Editing a minibinder against a RelE/ParE family toxin

The target is a type II toxin-antitoxin system RelE/ParE family toxin from Myxococcota.

Target sequence: MKKPLRVDAEAEDEIARAIDRYEHEREGLGAEFWDELKTAMRTLEAPGPECGPVIGLPRELGVRRKLLIRFPYAIVFVEGDTFVRVISVMHGHRRPAYWNRRL

Starting binder sequence: MSAREIMEELLKIFRLLRRASSPREVRIAARLLRRFVRKLDEDDDDDGFDATTITRIAFALFRKAVRQARRRLRRQR

Computed backbone of the complex, before any changes:
């Protein structure tokens, strides 16, 4: 059963910053990042077992992540009863606690 | 139109903003963004997720780029 996504405003800002960074690196790379990110986010409407927990957080919080393939980013989300909440799109070397207040 | 193609068109407007050499050019880029976003709303009733998400990201990109352009233009005086 598929659930709609709800993307937090701070996650949208993180996405925008990533797109901007990749466009500075190479014209068109931001669109490639967006394409992979959108595809990955679509899978979160029915998240599978490959979306493991975020290391360093209590499992009771229910915070999971999906890794992108080409880009060192993870989609950090919580699956609710009626929707999936995307709380961060995080670079792979960021400390996992920086968005803890956003829970 | 695919999500990639939509993002590519948005990034063309974003590049105009990054290269703006005056406040007038910043306003032109803003006007182009608003027109593009309005056109997206008119063309796609079927899947609001893609259009809504793209619109929110476009405005986040736009706000950031305007701040950067204003800082850049202030320093060049």
């Amino acid at each position: 059963m598929k659930k709609p996504l709800r993307v937090d405003a701070e996650a949208e800002d993180e996405i925008a910053r990533a797109i901007d960074r990749y466009e500075h690196e190479r014209e068109g790379l931001g669109a490639e990042f967006w394409d992979e990110l959108k595809t990955a986010m679509r899978t979160l409407e029915a998240p599978g077992p490959e979306c493991g927990p975020v290391i360093g957080l209590p499992r009771e919080l229910g915070v999971r992540r999906k890794l992108l393939i080409r880009f060192p980013y993870a989609i950090v989300f919580v699956e609710g009863d009626t929707f999936v909440r995307v709380i961060s799109v995080m670079h792979g070397h960021r400390r996992p606690a920086y968005w803890n207040r956003r829970l | 139109m695919s999500a990639r193609e939509i993002m590519e068109e948005l990034l063309k407007i974003f590049r105009l903003l990054r290269r703006a050499s005056s406040p007038r050019e910043v306003r032109i880029a803003a006007r182009l963004l608003r027109r593009f976003v309005r056109k997206l709303d008119e063309d796609d009733d079927d899947d609001g997720f893609d259009a809504t998400t793209i619109t929110r990201i476009a405005f986040a990109l736009f706000r950031k780029a305007v701040r950067q352009a204003r800082r850049r233009l202030r320093r060049q005086r």

All structures and outcomes here are computed predictions, not measurements.

Trial 1 puts methionine in place of the binder's Ile57, which packs against target Ile15, Ala16 and Trp34, and alanine in place of Gln68, which grazes target Asp20. Predicted affinity decreases sharply. The variant cannot be placed reliably on the target. The longer methionine may fit poorly, but the edits are not separated, and both are dropped.

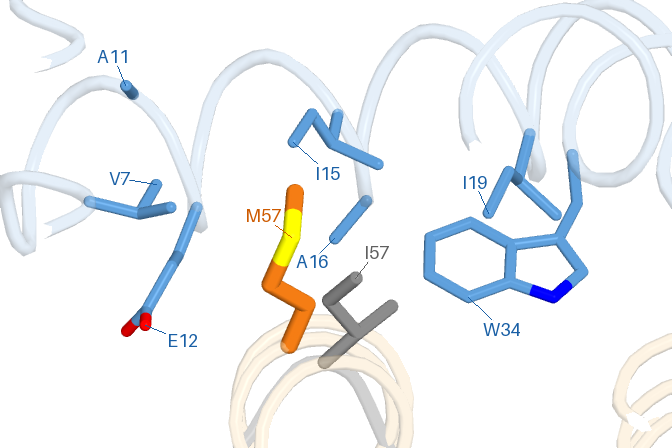
Methionine in place of Ile57, overlaid on the earlier design's pose near target Ile15, Ala16 and Trp34, with the old side chain gray, the new one orange and target residues blue. Here and below, any dashes link polar atoms that lie close in one sampled model; the discussion ignores those that don't recur across predictions.

Trial 2 has glutamate in place of Asp50, which forms salt bridges with target Lys38 and Arg42, and leucine in place of Lys64, which lies against target Arg17 and Asp20. The modelled interaction gets much stronger, and this becomes the parent sequence. Glu50 packs against both basic residues and keeps the Arg42 bridge, while Leu64 meets target Ala16 and Arg17. Binder Gln68 gains a hydrogen bond to target Asp20. Longer reach at 50 or less charge repulsion near Arg17 could be responsible.

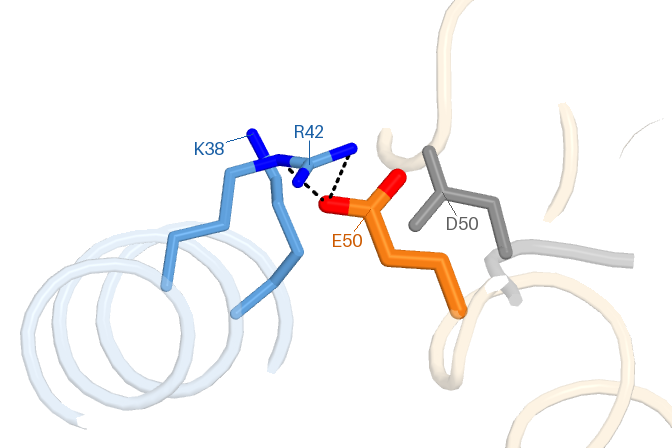
Glutamate in place of Asp50, with target Lys38 and Arg42.

Trial 3 tries serine in place of Ala3, which touches target Lys38 and hydrogen-bonds through its backbone to target Trp34. The edit is predicted to be beneficial and is kept. Ser3 both hydrogen-bonds to Trp34 and packs against it, and binder Arg19 gains a salt bridge to target Glu27. A small polar side chain may seat the start of the first helix better.

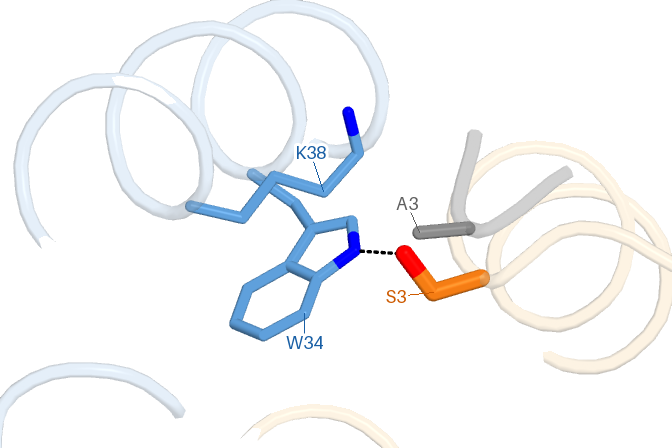
Serine in place of Ala3, with target Trp34 and Lys38.

In trial 4, phenylalanine goes in place of Arg18, which rests on target His24. The predicted effect is neutral, so the parent sequence stays. The ring touches target Glu23 as well as His24, but covering this polar patch apparently adds little.

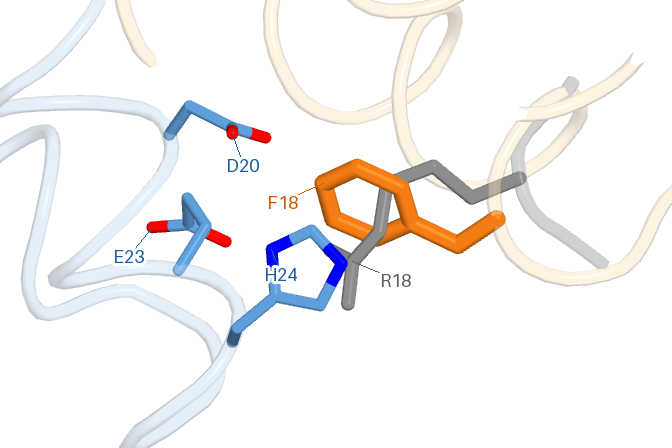
Phenylalanine in place of Arg18, with target Glu23 and His24.

Trial 5 puts glutamine in place of Glu50, which packs against target Lys38 and pairs with target Arg42. Predicted affinity decreases, and the edit is dropped. Gln50 holds no lasting contact with the target. Since the two side chains are nearly the same shape, the lost negative charge is the likely cause.

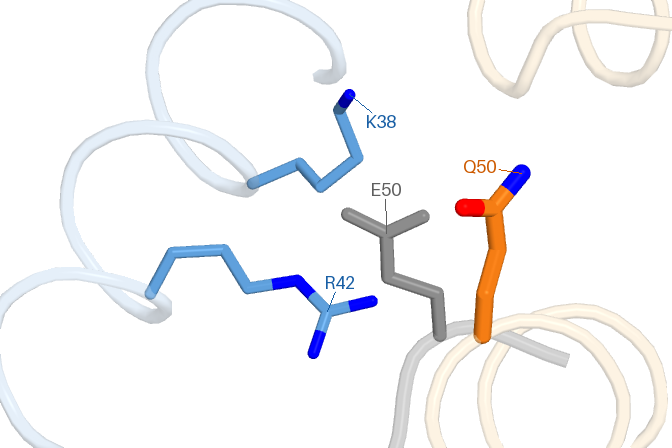
Glutamine in place of Glu50, with target Lys38 and Arg42.

Trial 6 tests tryptophan in place of the same Glu50, the partner of target Lys38 and Arg42. The modelled interaction gets weaker, and glutamate stays. Trp50 spreads over target Leu5, Trp34, Lys38, Met41 and Arg42, but the salt bridge is gone and binder Phe49 loses its contacts with Met41 and Arg42. Broader packing seems not to make up for the charge pair and the disturbed neighbor.

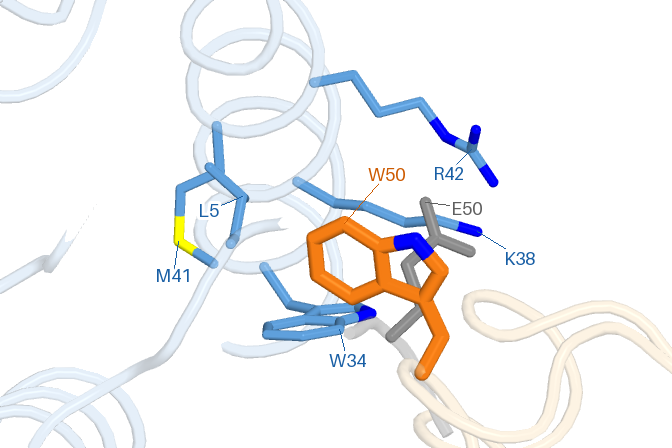
Tryptophan in place of Glu50, with target Leu5, Trp34, Lys38, Met41 and Arg42.

Trial 7 has phenylalanine in place of Leu11, which sits among target Ile19, Glu23, Gly30 and Ala31. The predicted effect is strongly negative, and leucine is retained. Phe11 keeps only Ile19 and Glu23, and binder Arg4 also loses touch with target Ala31. The rigid ring probably prevents a close approach to the small Gly30 and Ala31.

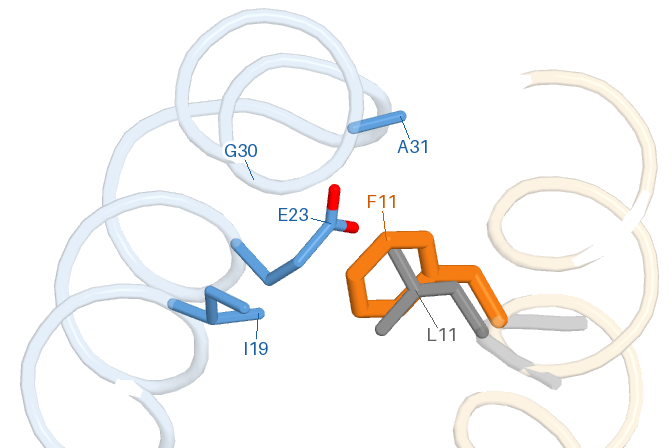
Phenylalanine in place of Leu11, with target Ile19, Glu23, Gly30 and Ala31.

In trial 8, phenylalanine stands in place of Leu61, which packs against target Ala16 and Ile19. This is predicted to be deleterious and is discarded. The ring has the same partners, but binder Leu11 loses target Gly30 and binder Arg19 loses its bridge to target Glu27. The added bulk may nudge the first helix away.

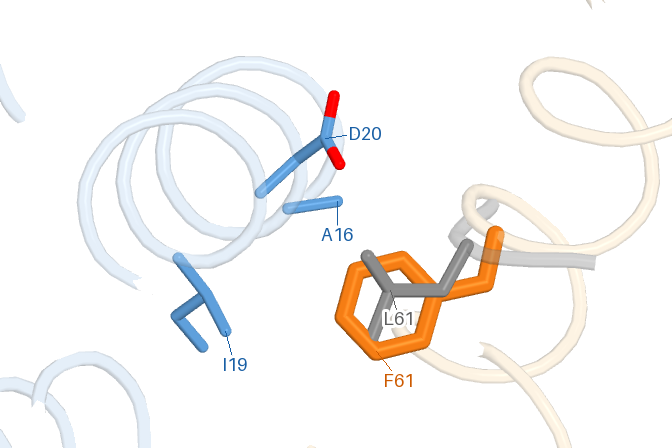
Phenylalanine in place of Leu61, with target Ala16, Ile19 and Asp20.

Trial 9 puts valine in place of Ile57, which contacts target Ile15, Ala16 and Trp34. Predicted affinity increases, giving a new parent sequence. Val57 keeps Ile15 and Ala16 and trades Trp34 for target Glu12. Being one carbon smaller, it may let the third helix settle more snugly.

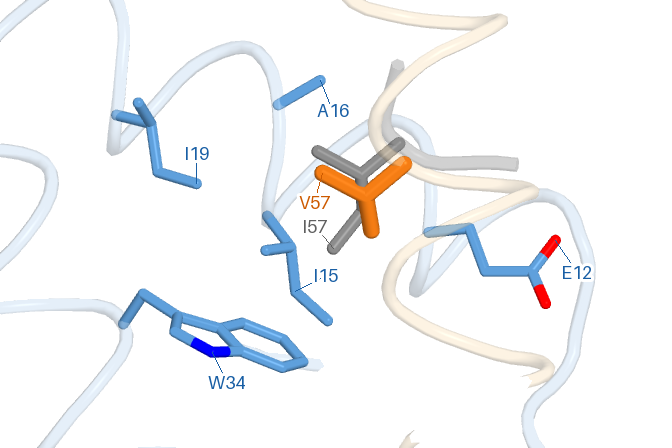
Valine in place of Ile57, with target Glu12, Ile15, Ala16 and Trp34.

Trial 10 tries asparagine in place of Arg56, which forms a salt bridge with target Glu12. Predicted affinity is essentially unchanged, and arginine stays. Asn56 packs against Glu12 and hydrogen-bonds to it, so a neutral polar contact appears sufficient.

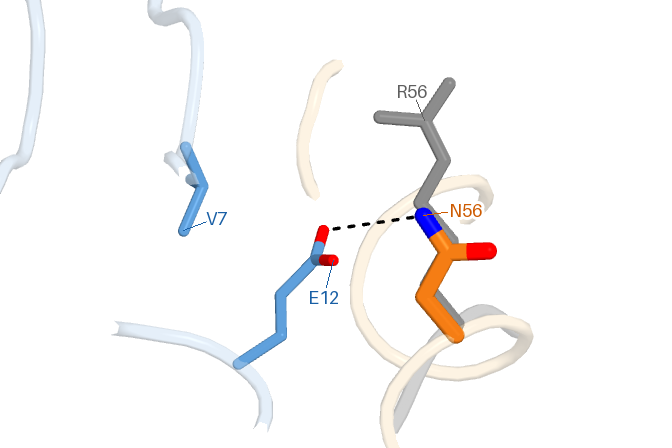
Asparagine in place of Arg56, with target Val7 and Glu12.

Trial 11 combines leucine in place of Ile54, which packs against target Trp34, with arginine in place of Ala60, which only brushes target Glu12, Asp13 and Ala16. The modelled interaction gets stronger, and both edits are carried forward. Leu54 still meets Trp34. Arg60 packs against all three of alanine's neighbors, forms salt bridges with Glu12 and Asp13, and hydrogen-bonds to the backbone of target Ala9, while binder Arg63 gives up its Asp13 bridge. A long cation suits this acidic patch, although the leucine may also contribute.

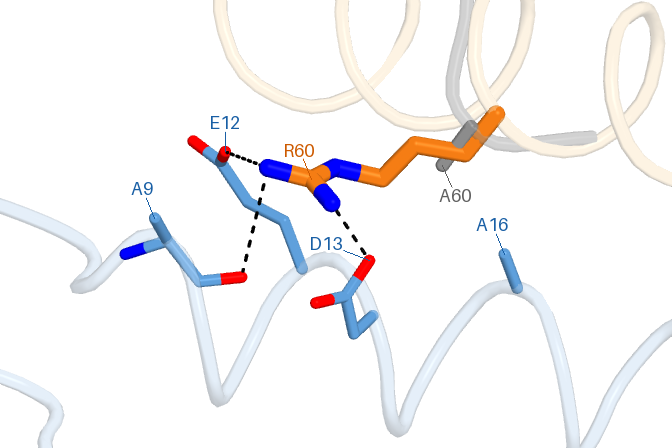
Arginine in place of Ala60, with target Ala9, Glu12, Asp13 and Ala16.

Trial 12 has tyrosine in place of Leu11, nestled against target Ile19, Glu23, Gly30 and Ala31, and glutamine in place of Arg18, which touches target His24. Predicted affinity decreases steeply, and neither edit is kept. Tyr11 loses Gly30 and Ala31, Gln18 hardly reaches His24, and binder Arg19 loses target Glu27. The resemblance to trial 7 points to the ring at 11, though a cost from glutamine cannot be excluded.

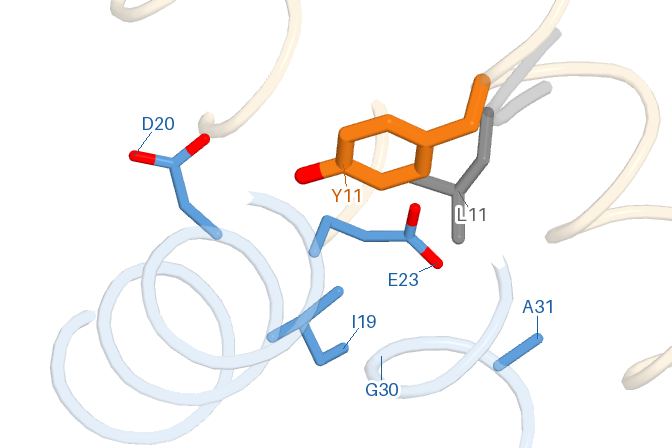
Tyrosine in place of Leu11, with target Ile19, Glu23, Gly30 and Ala31.

Trial 13 puts lysine in place of Arg4, which packs against target Ala31 and Glu32 and bridges to target Asp35, and lysine in place of Arg70, which has no stable target contact. The pair is predicted to be neutral and is not adopted. Lys4 merely packs against Asp35, and Lys70 stays off the interface. Keeping the positive charges may be enough.

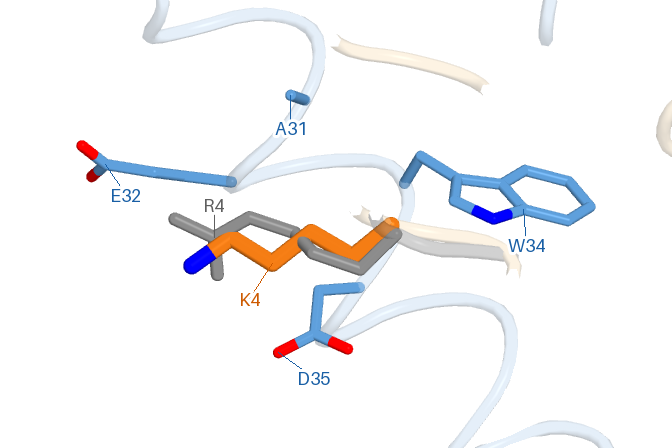
Lysine in place of Arg4, with target Ala31, Glu32 and Asp35.

Trial 14 uses glycine in place of Ser3, which hydrogen-bonds to target Trp34, and glycine in place of Met7, which packs against target Ile19, Ala31 and Trp34. The modelled interaction gets far weaker, so the parent sequence stands. Gly3 just skims target Lys38, and Gly7 makes no consistent contact. Together the edits probably empty a hydrophobic site and loosen the helix, as glycine tends to do.

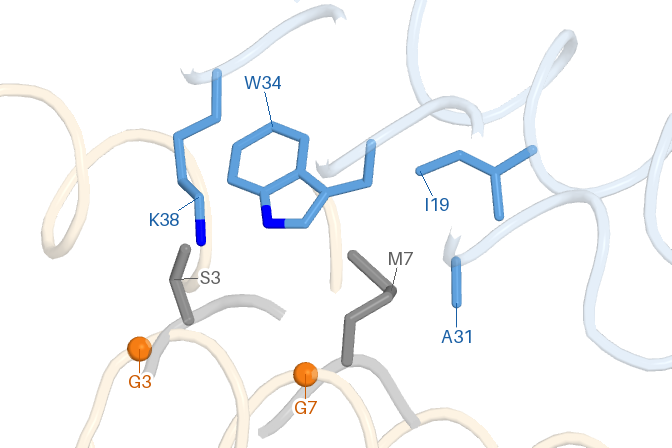
Glycine in place of both Ser3 and Met7, with target Ile19, Ala31, Trp34 and Lys38.

Trial 15 pairs leucine in place of Thr53, which touches target Trp34, with alanine in place of Arg63, now without a steady target partner. The predicted effect is negligible, and both are set aside. Leu53 reaches target Val7, Ile15 and Met41 as well as Trp34, while Ala63 makes no lasting contact. The contacts do not explain why this extra hydrophobic packing brings no net gain.

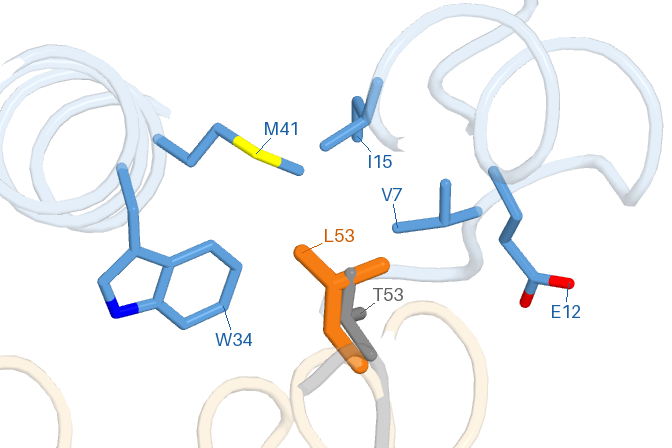
Leucine in place of Thr53, with target Val7, Ile15, Trp34 and Met41.

Trial 16 has arginine in place of the binder's Glu42, off the interface in the second helix, and asparagine in place of Arg56, the partner of target Glu12. Predicted affinity holds about level, and the parent sequence stays. Asn56 again hydrogen-bonds to Glu12, and the new arginine finds no stable partner on the target, which probably explains why the charge reversal is tolerated.

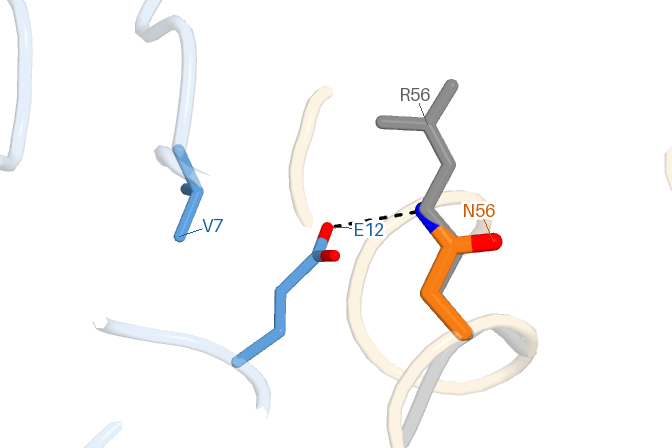
Asparagine in place of Arg56, with target Val7 and Glu12.

Trial 17 isolates lysine in place of Arg4, which contacts target Ala31, Glu32 and Asp35. The edit is predicted to be neutral and is not kept. Lys4 again retains only packing against Asp35, suggesting that arginine's salt bridge and wider contacts are dispensable.

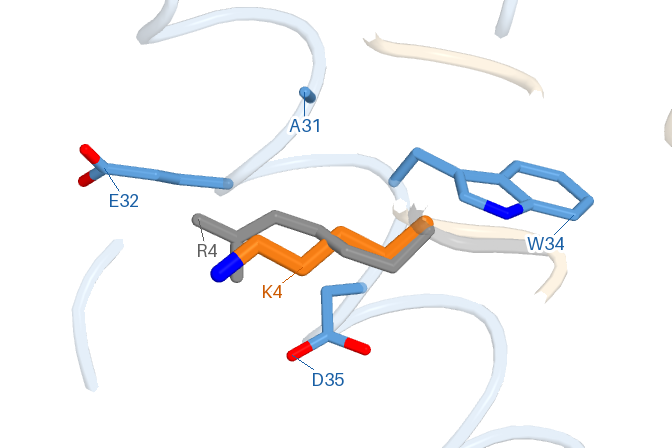
Lysine in place of Arg4, with target Ala31, Glu32 and Asp35.

Trial 18 puts histidine in place of Arg15, which bridges to target Glu23 and Glu27, and valine in place of Leu64, now only lightly touching target Ala16 and Asp20. The modelled interaction is about as strong as before, and neither is adopted. His15 hydrogen-bonds to Glu23 and packs against both glutamates, perhaps compensating for the lost bridges. Val64 still grazes Asp20.

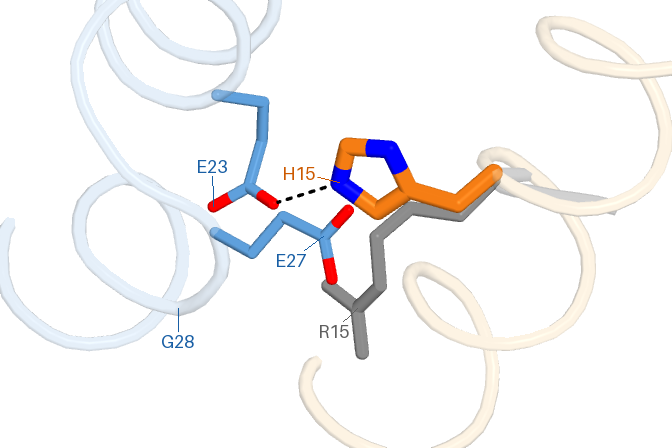
Histidine in place of Arg15, with target Glu23 and Glu27.

The best design is the parent sequence from trial 11, carrying Ser3, Glu50, Leu54, Val57, Arg60 and Leu64. Its interface is modelled with confidence, and its predicted affinity is far above that of the start.

Final binder sequence: MSSREIMEELLKIFRLLRRASSPREVRIAARLLRRFVRKLDEDDDDDGFEATTLTRVAFRLFRLAVRQARRRLRRQR

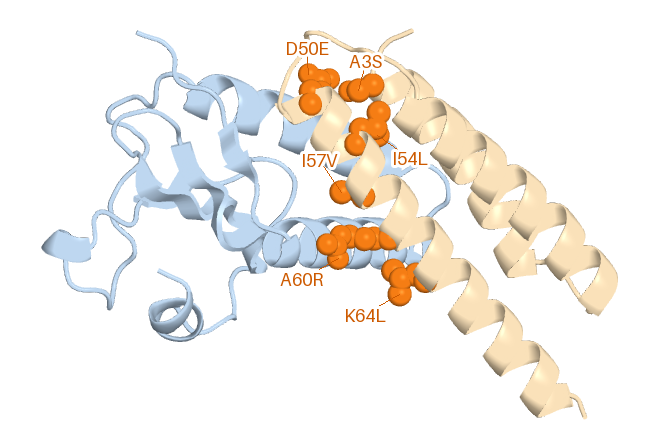
The final complex, with the target pale blue, the binder pale orange and side chains that differ from the start shown as orange spheres.

Against this target, the predictions favor nonaromatic hydrophobic side chains from the binder's first and third helices on the surface formed by target Ile15, Ala16, Ile19, Ala31 and Trp34. That means methionine at binder position 7, leucine at 11 and 61, and a compact valine at 57, with serine at 3 hydrogen-bonding to Trp34. Around this core, they favor an acidic side chain at 50 facing target Lys38 and Arg42, and probably arginine at 60 facing target Glu12 and Asp13. Binder positions 4, 15, 18 and 56 tolerate the alternatives tried, apart from the unresolved glutamine at 18. The predictions argue against aromatic rings at 11 or 61, losing the charge at 50, and glycines together at 3 and 7.